The target is the regulatory protein GemA from a Hyphomicrobiales bacterium.

Target sequence: MARDALLAQIHIAKKEVGMDDDTYRLFLENTTGRTSSKGMSDRMKRSVITAFKDKGWKPSTRKKSAKQRYIPKANDARARMIFGLWTELGKLGGLDKPNRAGLFSFCRRMTKERHAPDGIDNPDWLTENEDFDSIIIPLKRMIERRELEILNK

Starting minibinder: MRDFVRRELMRRISGVRNPDAQKVLRDFVDDYFEDPDEPIDYDELANSLMELIKMLMPRNPDLSLETRRQLRDLHREVEELRDLVRRLMQ

Predicted complex (target, then binder):
Amino acid sequence: MARDALLAQIHIAKKEVGMDDDTYRLFLENTTGRTSSKGMSDRMKRSVITAFKDKGWKPSTRKKSAKQRYIPKANDARARMIFGLWTELGKLGGLDKPNRAGLFSFCRRMTKERHAPDGIDNPDWLTENEDFDSIIIPLKRMIERRELEILNK
Amino acid sequence: MRDFVRRELMRRISGVRNPDAQKVLRDFVDDYFEDPDEPIDYDELANSLMELIKMLMPRNPDLSLETRRQLRDLHREVEELRDLVRRLMQ
């Protein structure tokens, strides 16, 4: 887990187990000696996360009703596809900036009309078919074009 | 700086009209600002809040399109606020 994600994960865990604020503060105090997450070391934050896991917390806990799903499979798969297509196009030499910053700039440009003023830069944030298509379809066409260019050399 | 940043975050969070998502975001800010004597690490605050927003999107499949847009807008606004605070504290 990225370092910046530790506090975020603690609050996701609090929400998913349904812990009220008073219980949360006792839980923090019992685990770390502090009553709030501010001022916790990374070690303390990891201890809180471990304590949540010891209580049975998981990203998709059964306590949230069997009908609630936190991660839509289709959205995750298409986001992964966008990252993969970007990597493939970079390997083919079809990109000036074959890195995540380049991808985020591309996604922002391709979604800007629908999501003014700035568009959507991170593929993990895409939710609508139109937004996914506005990125995936051009990337597939760019790859095909680049492959034809390579074959015609 | 402290009061300004807290007010700006809460005002923008109130624009997320989904009660469950808004509560998680408000609880994070309330927790971070809980001790008035503890200095605020504005980079940690903003970066952690941006990560929280990113985690809420795929974890809540029932979010309306409007709420998802509100969360994306909030993420951008938090990033802009972080950058503003960095400049002001230089």

Every structure here is a model, and whether an edit strengthens, weakens or preserves binding is computed rather than measured.

The first step makes D35H on the starting design, our initial template. The binder's D35 sits in a loop and has no steady contact with GemA. After D35H, the predicted affinity is about the same. The histidine hydrogen-bonds to the target's T35, but the binder's E38 loses touch with the target's K38, so the two changes may cancel. The template stays.

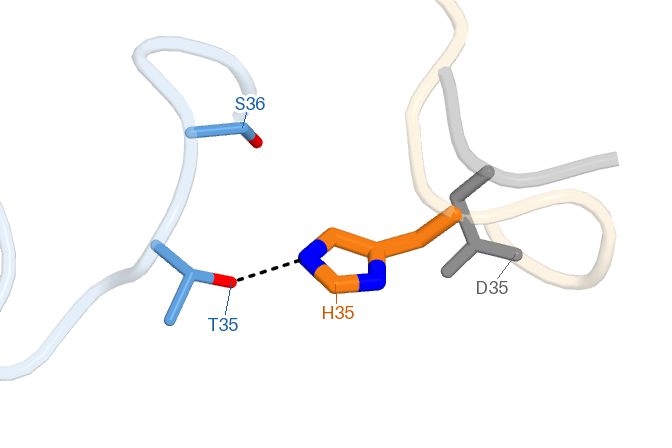
D35H near the target's T35 and S36, with the old side chain gray, the new one orange and target residues blue. Only one of the repeated predictions is pictured each time, with dashes for its possible hydrogen bonds; the text counts only contacts that most of the models share.

Step two combines M55V and P61Y. M55, on the binder's third helix, lies against the target's A5, A8, Q9 and I12, while P61 is a loop residue without a lasting contact. The computed binding call is a large loss, and the edits are dropped. The model cannot place this variant reliably. Valine may be too short to cover methionine's patch, or losing proline may loosen the loop.

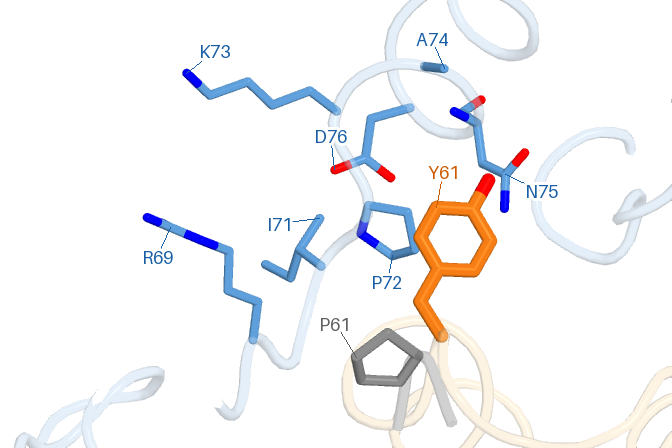
P61Y overlaid on the template's pose, beside the target's R69 and I71 through D76.

Next come L52Y and L65N. L52, on helix 3, nestles among the target's A8, H11 and I12, and L65, on helix 4, only grazes the target's T127. The variant should bind far less tightly than the template and is set aside. No trustworthy pose emerges. Tyrosine could crowd a site that fits leucine, though a polar asparagine could also unsettle helix 4.

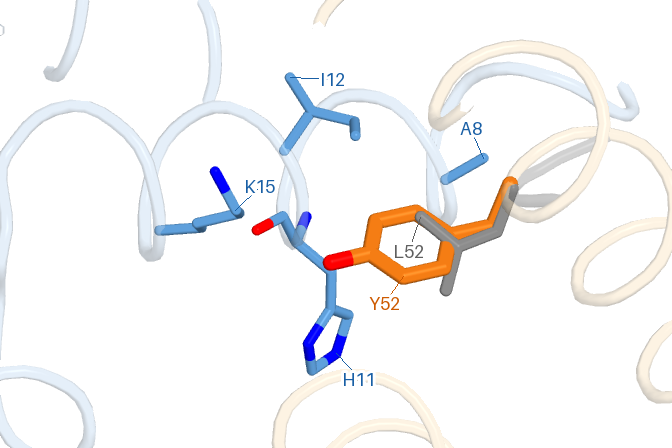
L52Y overlaid on the template's pose, with the target's A8, H11, I12 and K15.

Step four pairs V24R with I53L. The binder's V24, on helix 2, rests against the target's K15, and I53, on helix 3, against the target's W125. The prediction places the pair far below the template, which stays. The binding arrangement is uncertain. Arginine would bring positive charge next to a lysine, a plausible penalty, but its effect cannot be separated from that of I53L.

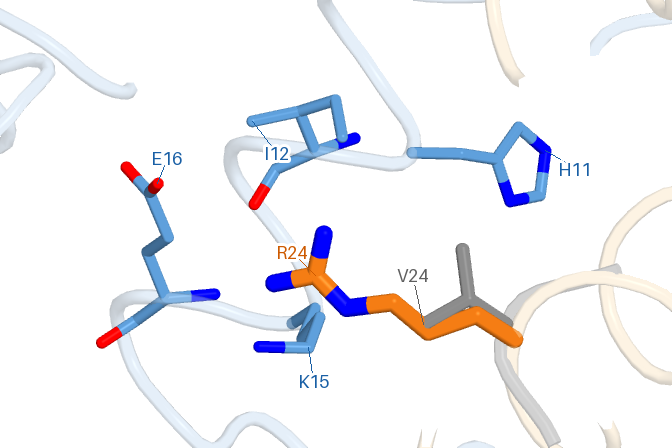
V24R overlaid on the template's pose, near the target's H11, I12, K15 and E16.

Step five makes L52D and K54F. L52 covers the target's A8, H11 and I12, and its helix neighbor K54 leans on the target's W125. The variant is predicted to perform far worse, and is discarded. It has no dependable pose. Burying aspartate's charge in a largely nonpolar patch is the likelier problem, although phenylalanine may contribute.

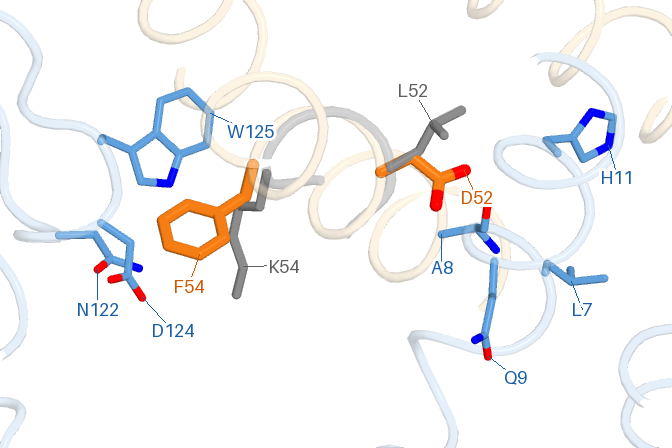
L52D and K54F overlaid on the template's pose, with target residues including A8, H11 and W125.

Step six is V24A alone, at the valine that meets the target's K15. The predicted affinity is lower, so valine stays. The model no longer settles on a pose. Since this edit only trims the side chain, valine's bulk probably matters, perhaps as a surface for the hydrocarbon stem of the lysine.

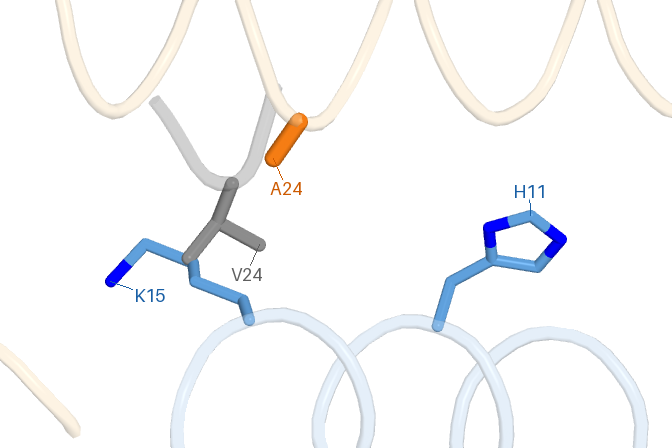
V24A beside the target's H11 and K15.

Step seven joins Y32D and E38L. Y32, on helix 2, contacts the target's L7 and K38, and the binder's loop residue E38 also touches that lysine. The computed call is a large loss, and neither edit is kept. The variant's placement is unresolved. Removing both an aromatic surface and an acid from around the lysine could explain this, but either edit might suffice.

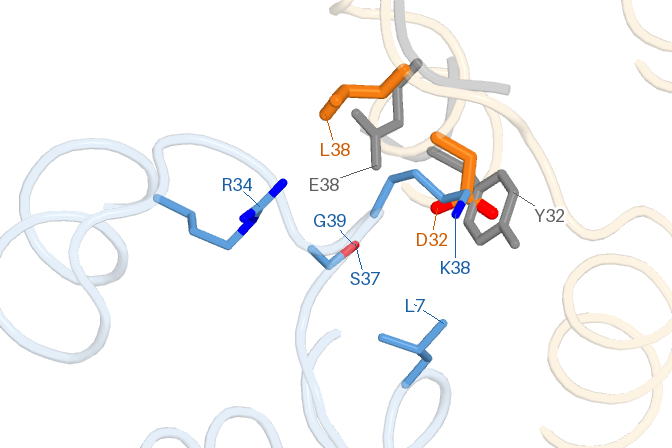
Y32D and E38L overlaid on the template's pose, near the target's L7, R34, S37 and K38.

Step eight tries V24E with L52R, replacing the valine by the target's K15 and the leucine by its A8, H11 and I12. This variant should bind much less tightly, leaving the template unchanged. Again no pose is credible. Glutamate might in principle pair with the lysine, but both edits put charge where nonpolar side chains sat, which probably costs more.

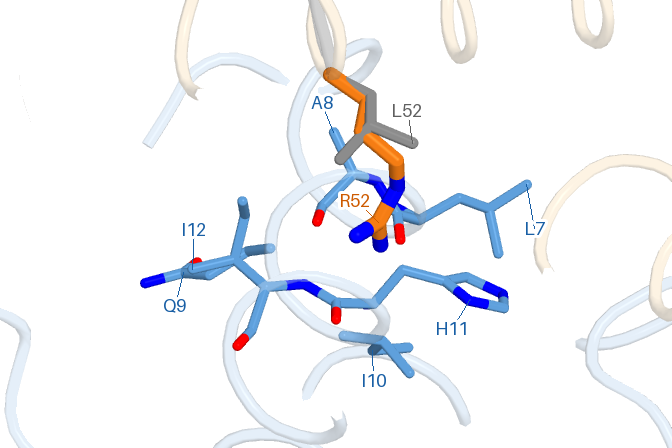
L52R overlaid on the template's pose, against the target's L7 through I12.

Step nine is E44N. E44, on helix 3, touches the target's L7 and forms a salt bridge with its K45. The prediction puts E44N far below the template, so glutamate remains. The model finds no convincing placement. Asparagine is shorter and neutral, so lost reach, lost charge or both could be responsible.

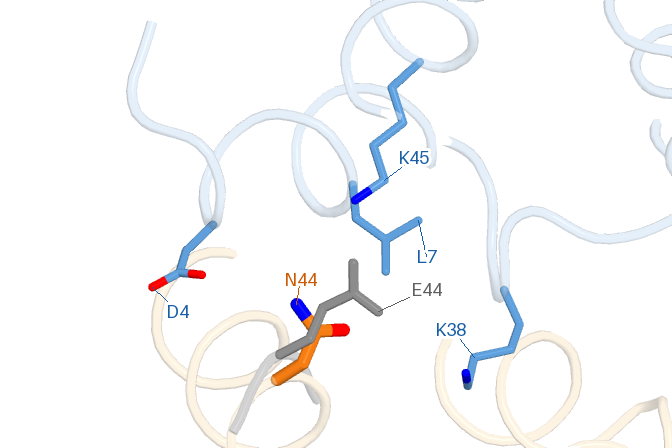
E44N among the target's D4, L7, K38 and K45.

Step ten makes E34Y on helix 2, where the glutamate only skims the target's R25, T35 and S36. The variant is predicted to perform better and becomes the template. Tyrosine lies against all three residues, and the binder's D31 adds close contact with the target's R25. A broad ring probably fills this surface better than glutamate, evidently enough to tolerate the binder's K23 moving near the like-charged K14 of the target.

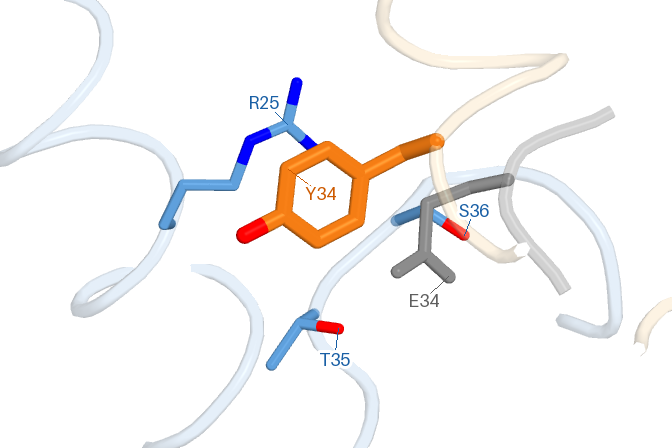
E34Y with the target's R25, T35 and S36.

Step eleven combines D27W and F28Q on helix 2. D27 forms a salt bridge with the target's K14, and F28 lies against the target's H11. The predicted affinity is lower, and the edits are dropped. Tryptophan spreads over the target's H11, K14, D21, Y24 and R25, while glutamine still touches H11 and hydrogen-bonds to it. However, the K14 salt bridge disappears, as does one between the binder's E38 and the target's R34. The added surface apparently does not repay what is lost.

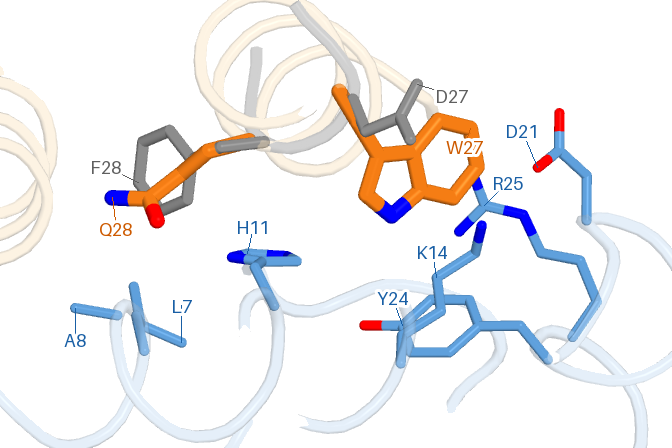
D27W and F28Q with target residues including H11, K14, Y24 and R25.

Step twelve pairs E44D with L52M. In this template E44 touches the target's L7 and bridges to both its K38 and K45, while L52 still meets its A8, H11 and I12. The computed call is a large loss, so the template stays. The pose is undetermined. Both edits preserve chemical class, which suggests that length or shape matters at one or both sites.

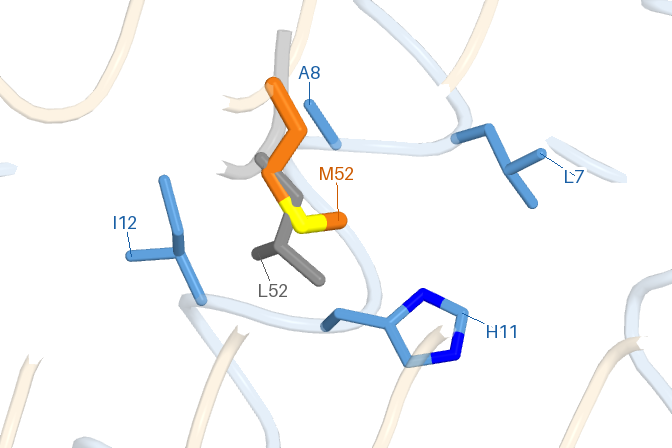
L52M near the target's L7, A8, H11 and I12.

Step thirteen makes Y32W and L65N. Y32 sits against the target's L7 and K38, and L65 brushes the target's D76 and T127. The variant should bind far less tightly and is not retained. It cannot be positioned with confidence. Tryptophan may be too large, but L65N also appeared in step three and could account for both results.

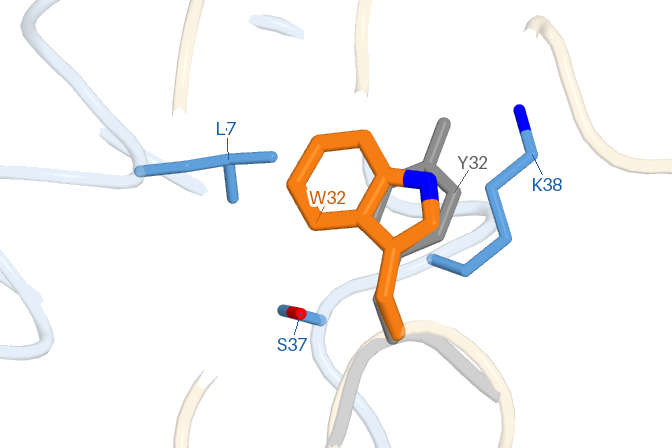
Y32W overlaid on the template's pose, beside the target's L7, S37 and K38.

Step fourteen takes E44D alone, shortening the acid that reaches the target's L7, K38 and K45. The prediction places it far below the template, and it is dropped. Aspartate loses those contacts and sits near the target's D4, another acid. Together with E44N, this suggests that glutamate's length is needed, since charge alone does not suffice. It also means step twelve says little about L52M.

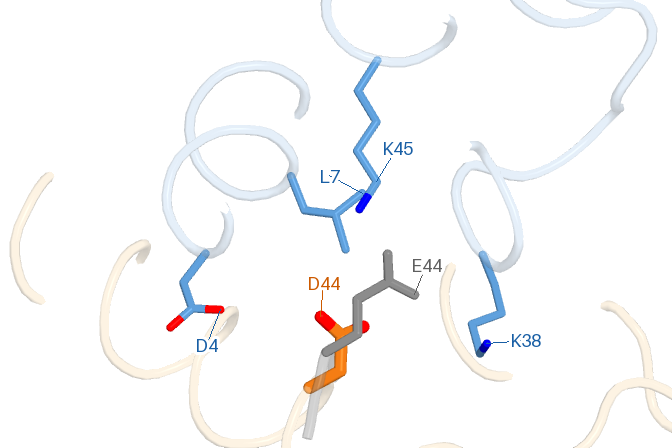
E44D among the target's D4, L7, K38 and K45.

Step fifteen returns to D35H, now next to the binder's Y34. Here D35 makes only glancing contact with the target's S36. The variant is predicted to perform better and becomes the template. Histidine again hydrogen-bonds to the target's T35, while Y34 gives up its contact with that threonine. The same edit was neutral in step one, so its value seems to depend on the neighboring tyrosine, though the contacts do not show exactly how.

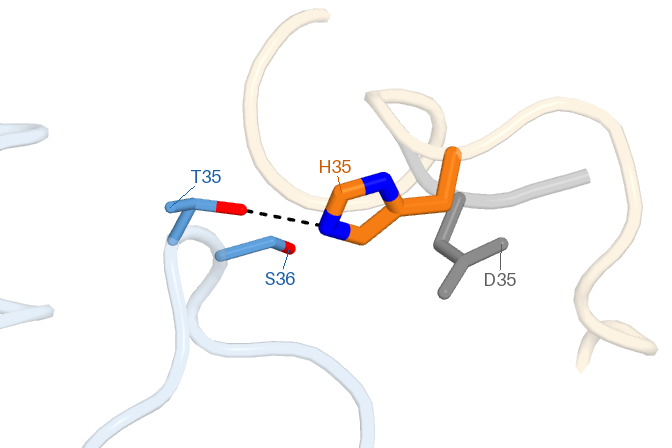
D35H beside the target's T35 and S36.

Step sixteen combines E51D and P58E on helix 3. E51 touches the target's D4 and A5, and P58 is barely within reach of the target's R62. The predicted affinity is higher, and both edits enter the template. D51 keeps only the A5 contact, and E58 just grazes the target's K64. Nearby, the binder's L56 meets the target's K15 and the binder's R59 hydrogen-bonds to the backbone of the target's K58, while a couple of other contacts lapse. Withdrawing an acid from the target's D4 may help, as may freeing the helix end from proline, but neither edit is isolated.

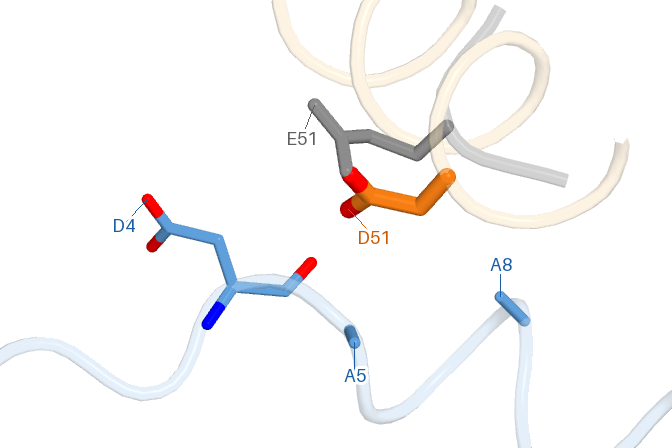
E51D with the target's D4, A5 and A8.

Step seventeen is L65V on helix 4, where the leucine now has no persistent target contact. The computed call is essentially no change, and the template stays. The pose shifts, but valine makes no steady contact either, so this position seems to offer little directly to the interface.

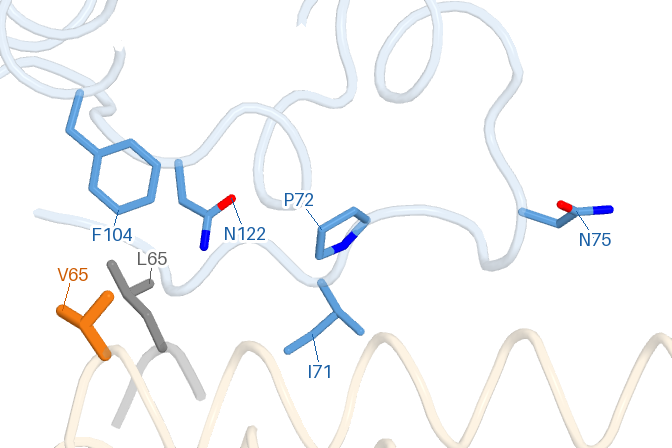
L65V with the target's I71, P72, N75, F104 and N122.

The best design carries E34Y, D35H, E51D and P58E. It is predicted to bind far better than the start, with a confidently modelled interface.

Final sequence: MRDFVRRELMRRISGVRNPDAQKVLRDFVDDYFYHPDEPIDYDELANSLMDLIKMLMERNPDLSLETRRQLRDLHREVEELRDLVRRLMQ

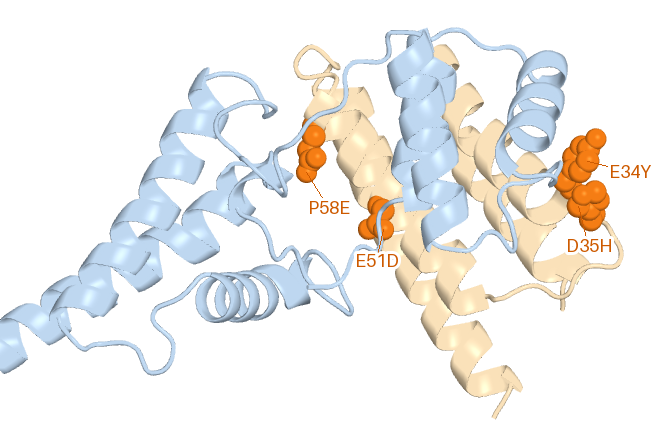
The final complex, with the target pale blue, the binder pale orange and side chains that differ from the start as orange spheres.

The predictions favor a binder that covers the target's L7, A8, H11 and I12 with nonpolar and aromatic side chains, here F28, Y32, L52 and M55, although these were only ever edited in pairs. The binder's V24 suits the target's K15 better than alanine does. Around this patch, the models favor acids that reach the target's basic residues: D27 to K14, D31 to R25 and especially a full-length E44 to K45. The binder's D31 also hydrogen-bonds to the target's H11, Y24 and S37, while K54, M57, R72 and H75 of the binder gather around the target's W125.

The predicted gains come at lightly engaged edges: an aromatic ring at binder position 34 against the target's R25 and S36, a hydrogen-bonding histidine beside it, and D51 with E58 as a pair. The predictions argue against shortening the binder's E44 or V24 and, less directly, against putting charge at position 52 or trading the D27 salt bridge for bulk.